Side-chain changes in a minibinder against a Crp/Fnr family regulator

The target, from a Flavobacteriales Crp/Fnr family transcriptional regulator: MLLKRKDTLFREDEKAVNLYFLTDGEIKIYNTDSEGKEFLIEKVSHFKFLGEPPFLLGERYPANSVIISDTAEIFRFSNEHFKQFMTENPDMLLKFTNEIARKAYNKTMKLKSIVHQNPHERILNFLKNYKRSNNLELTEKCIIEVTRKEMANSTGLAIETVIRTVKKMEREQKIELINHKILF

The starting minibinder, 90 residues long: MSEEERDREILEEALRKLEEYLERFSPVEAFKEALRALGKIPSRMAADLILAFAILLGELKREAEEGGDEDEKKREAIDEFKEWVRRLLR

The site on the target is rich in phenylalanine. Its strands supply F21, F47, F49, F75 and F77, and its helices add F82, F85, M92 and F96, with charged residues such as D24, K48, K95 and E99 nearby. The binder covers this surface with helix 3, assisted by helices 2 and 4. All structures and binding effects here are computed, not measured. Each design makes one change to the working design, meaning the best one so far.

1. I55Q puts a polar amide on binder helix 3, where the isoleucine rests against target F49, M92 and F96. The variant is predicted to bind far more loosely than the starting sequence, which remains the working design. It cannot be placed reliably on the target, so its contacts are unknown. A likely reason is that glutamine gives up water on entering this oily patch and finds no hydrogen-bond partner in return.

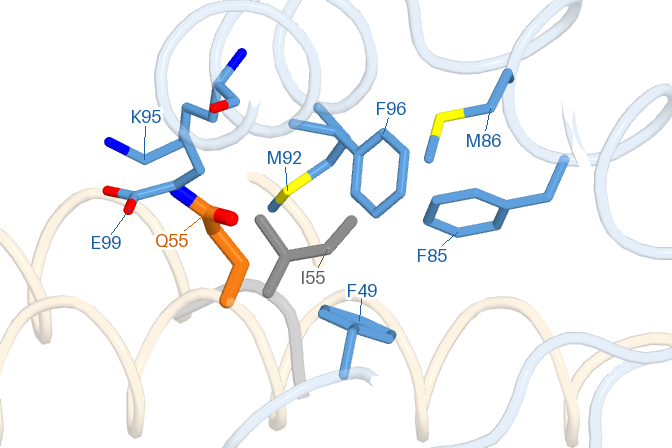
I55Q, with the variant laid onto the earlier pose, shows the old side chain in gray, the new one in orange, and target F49, F85, M86, M92, K95, F96 and E99 in blue. Throughout, dashed lines are the polar contacts of just the one model drawn; the text goes by what most predictions agree on, which may be fewer bonds.

2. K74I replaces a lysine on binder helix 4 that has no consistent contact with the target. Predicted binding is improved, and K74I joins the working design. The isoleucine meets target F47, and its nonpolar surface probably covers that ring better than lysine can. Elsewhere, binder E70 gains a hydrogen bond to target H46, while binder R36 loses its salt bridge to target D24 and binder W84 its hydrogen bond to target N89.

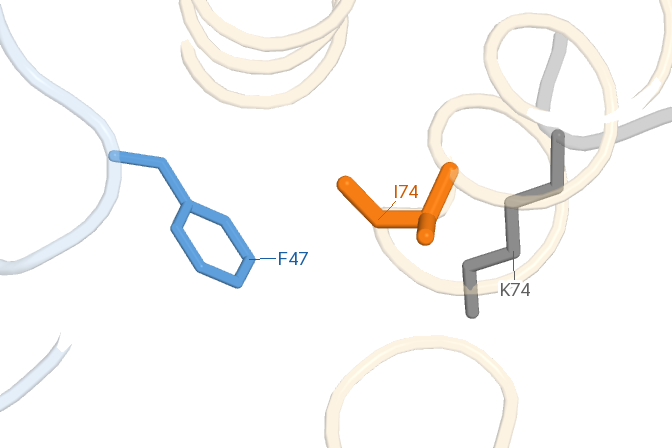
K74I is shown beside target F47, with the old binder laid onto the new pose.

3. L60A shortens a leucine on binder helix 3 that makes no lasting contact with the target. When you put it into the binder, predicted affinity rises, so the change is kept. The alanine has no steady partner either, though binder I55 now touches target K95. The contacts do not really explain the gain; the smaller side chain may let the binder's helices settle differently.

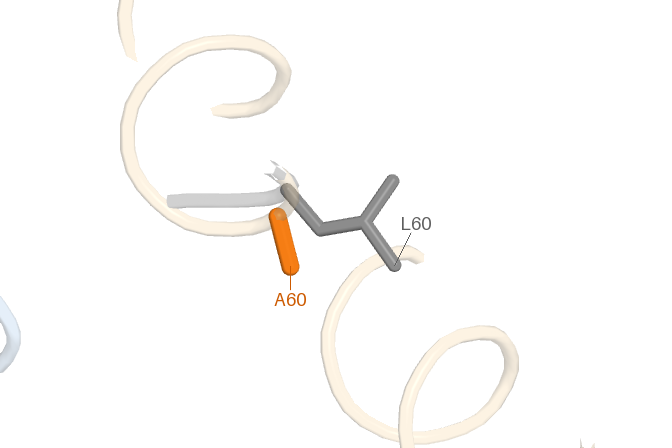
L60A is shown with no target residue close enough to draw.

4. W84F reduces the ring size of a binder helix 4 residue that, in this comparison, lies against target F85, N89 and M92. The change does essentially nothing to computed binding, and the working design keeps W84. Phenylalanine reaches the same residues, suggesting that the smaller ring supplies enough surface.

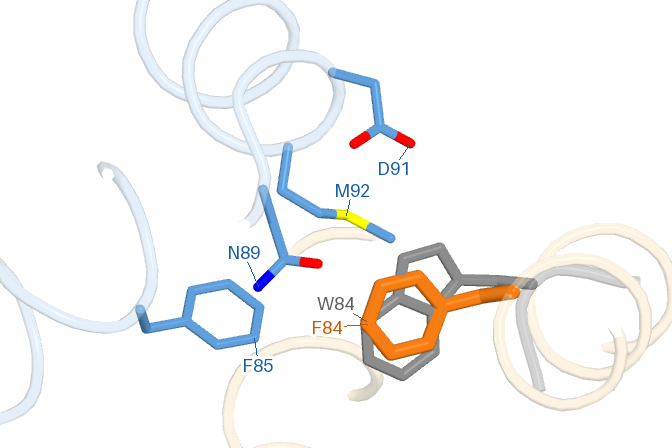
W84F is shown with target F85, N89, D91 and M92.

5. E59K reverses a charge on binder helix 3, where the glutamate forms a salt bridge with target K95 but also sits against the like-charged E99. The variant is expected to be on par with the working design and is not kept. Lysine still touches target E99 and loses the bridge to K95. With both signs close by on the target, either charge probably meets a mix of attraction and repulsion.

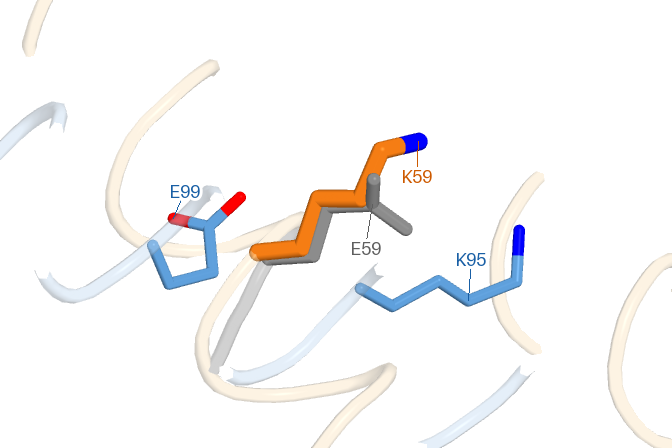
E59K is shown with target K95 and E99.

6. I55V removes one carbon from the binder isoleucine that now touches target F49, M86, M92 and K95. Its modelled binding is probably indistinguishable from that of the working design, so I55 stays. Valine loses target M86 but holds the rest. Set beside I55Q, this suggests that nonpolar character matters more here than exact length.

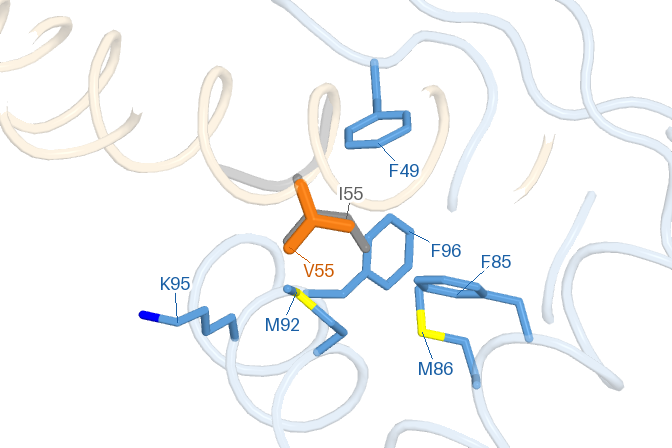
I55V is shown among target F49, F85, M86, M92, K95 and F96.

7. A54Y places a large ring on binder helix 3, where alanine's methyl group meets target F21 and F49. Predicted binding is impaired, and A54 is retained. Tyrosine additionally reaches target T23, F75 and F77, but binder L35 loses its hold on T23 and F75. The ring seems to crowd out a neighbour, so a residue that touches more need not improve the whole interface.

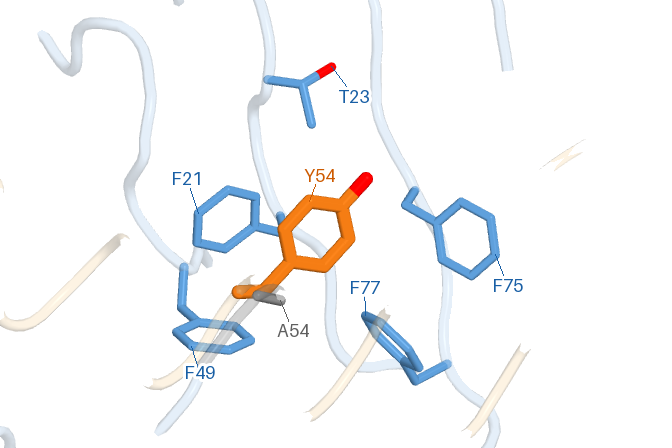
A54Y is shown with target F21, T23, F49, F75 and F77.

8. L51D introduces an acid on binder helix 3, where leucine nestles among target F49, F77, H81, F82 and F85. When you make this change, computed affinity falls, and the leucine stays. Aspartate forms a hydrogen bond to target H81 and loses F49. That bond is unlikely to repay the cost of burying a charge among aromatic rings.

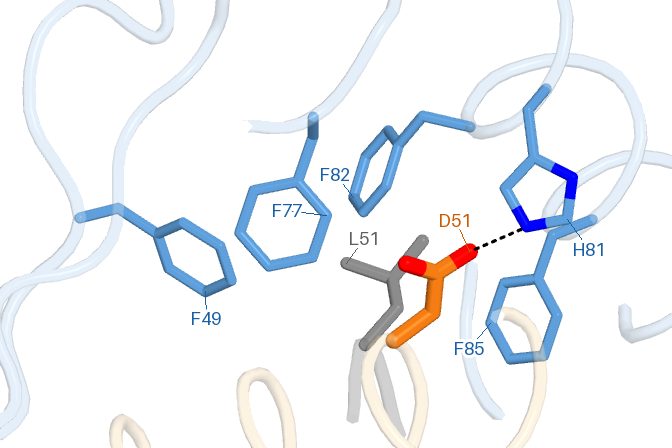
L51D is shown among target F49, F77, H81, F82 and F85.

9. I50Y exchanges the binder helix 3 isoleucine that leans on target F75 and F77 for tyrosine. In predicted binding, this makes the binder inferior to the working design, and it is set aside. Tyrosine touches the same rings, while binder L35 loses target F75. As with A54Y, extra bulk may disturb the neighbouring packing.

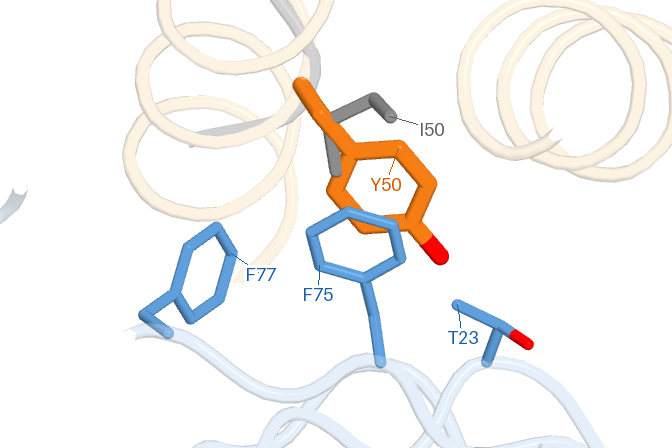
I50Y is shown with target T23, F75 and F77.

10. A54E swaps the small binder residue facing target F21 and F49 for a longer, charged one. The prediction is looser binding than the working design, which keeps its alanine. Glutamate extends to target F75 and F77 as well but forms no salt bridge, and binder L51 loses target H81. Limited room could explain both results at position 54, with an unpaired charge as an added burden here.

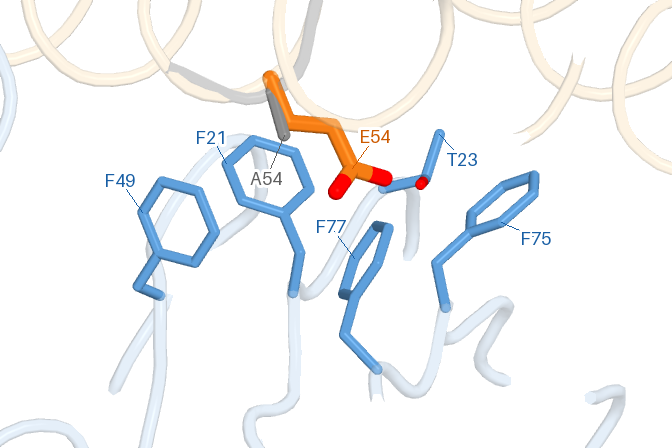
A54E is shown with target F21, T23, F49, F75 and F77.

11. F31A removes a ring from binder helix 2 that only grazes target F47. Modelled binding is improved, and F31A is carried forward. Despite its size, alanine sits against target F47, and binder K61 gains hydrogen bonds to target S45 and the backbone of H46. Losses include the contact of binder L57 with target F21 and the salt bridge from binder R87 to target D91. Removing the ring plausibly lets this side of the binder settle closer.

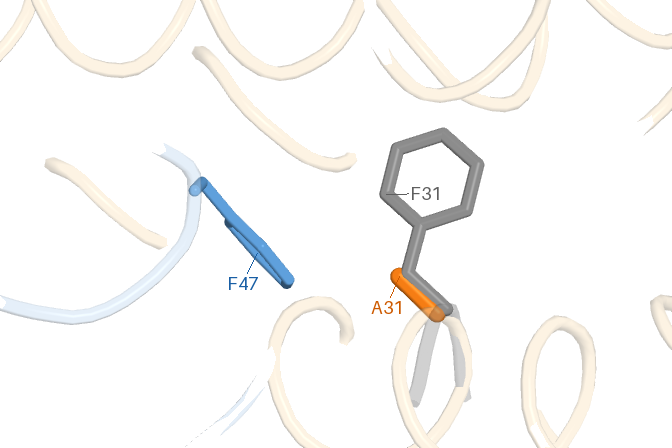
F31A is shown beside target F47.

12. E65W replaces the binder helix 3 glutamate that forms a salt bridge with target K48. The effect on predicted binding is essentially nil, and E65 remains. Tryptophan finds no regular partner on the target. The lost bridge apparently contributes little, as is common for charge pairs exposed to water.

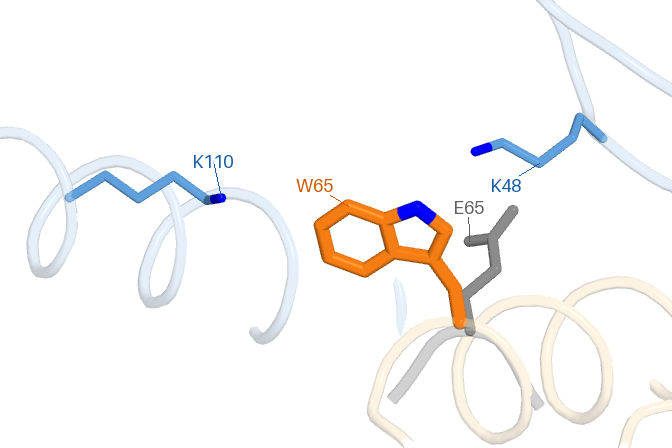
E65W is shown with target K48 and K110.

13. W84F returns, now in a binder carrying F31A, where the tryptophan contacts target F85 and M92. Expected binding is on par with the working design, which is left unchanged. Phenylalanine keeps those contacts and adds target N89, and binder R87 regains its bridge to target D91. Either ring appears adequate in both backgrounds.

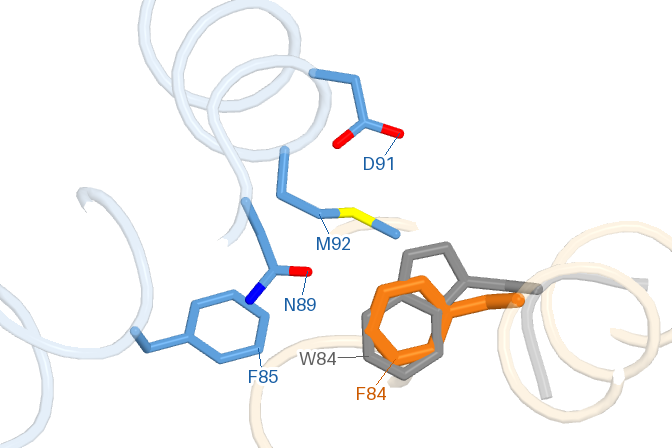
W84F is shown near target F85, N89, D91 and M92.

14. A31L enlarges the binder alanine that sits against target F47. The variant is predicted to bind more loosely than the working design, so A31 stays. Leucine also touches target F47, and binder L57 and R87 recover their contacts with target F21 and D91, respectively. Since both leucine and phenylalanine trail alanine, a close approach here may matter more than those recovered contacts.

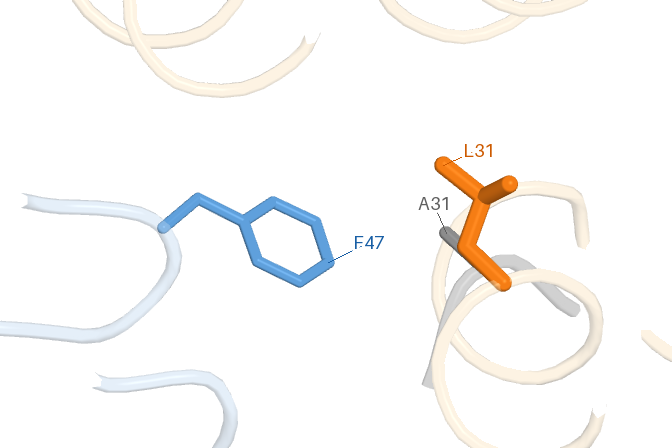
A31L is shown beside target F47.

15. L35F puts a ring on binder helix 2, where leucine touches target T23 and F75. Computed binding is preserved, and the working design keeps L35. Phenylalanine holds those contacts and adds target F21 and F47. The contacts alone do not explain why the wider reach brings no benefit.

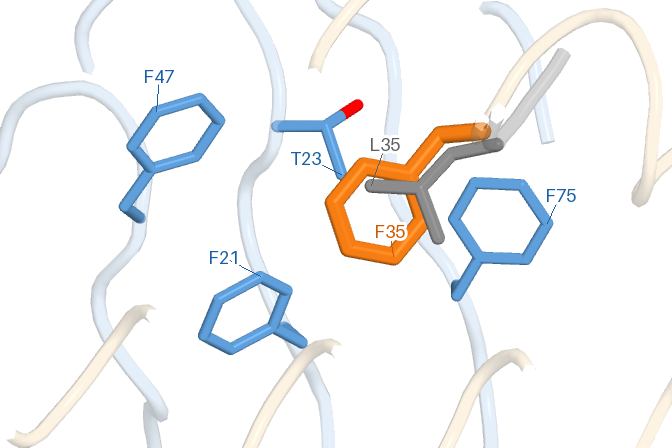
L35F is shown with target F21, T23, F47 and F75.

16. L51M substitutes a flexible nonpolar chain for the binder leucine among target F49, F77, H81, F82 and F85. When you put it into the binder, predicted affinity holds, and the change is not adopted. Methionine loses target F49 and keeps the others. Aspartate loses F49 too but fares worse, which points to its charge as the likelier problem.

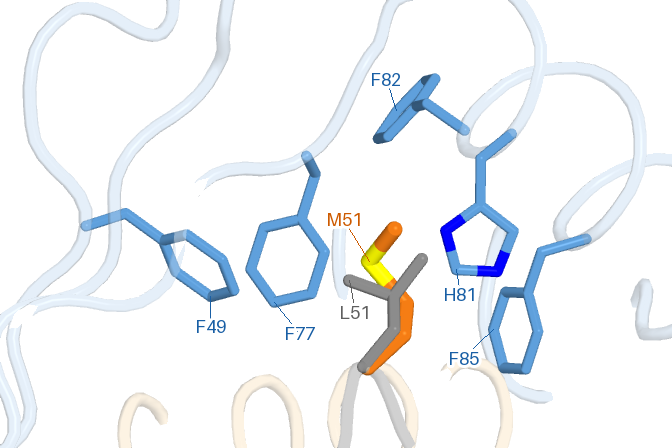
L51M is shown among target F49, F77, H81, F82 and F85.

The best design overall is F31A+L60A+K74I, with a confidently modelled interface and far better predicted binding than the start: MSEEERDREILEEALRKLEEYLERFSPVEAAKEALRALGKIPSRMAADLILAFAILLGEAKREAEEGGDEDEKIREAIDEFKEWVRRLLR

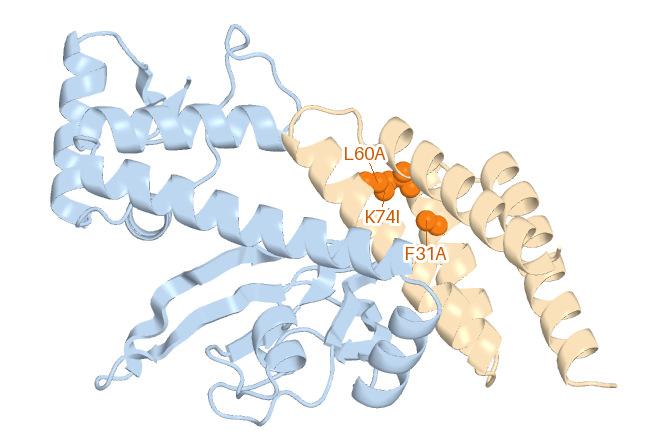
The final complex shows the target in pale blue and the binder in pale orange, with the side chains of F31A+L60A+K74I as orange spheres.

The predictions favor a binder whose helix 3 presents a closely fitted nonpolar face to the target's phenylalanines. Binder position 51 takes leucine or methionine and position 55 takes isoleucine or valine, while alanine suits 54 and isoleucine suits 50. Around target F47, they favor a small alanine at binder position 31 and a nonpolar isoleucine at 74. Alanine is also preferred to leucine at binder position 60, apparently for an indirect reason.

Other binder positions are more permissive: 35 accepts leucine or phenylalanine, 84 accepts tryptophan or phenylalanine, and the salt bridge from either 59 or 65 can go without a predicted cost. The changes to avoid are polar or charged groups in the nonpolar centre, above all glutamine at 55 but also acids at 51 and 54, and added bulk at 31, 50 or 54.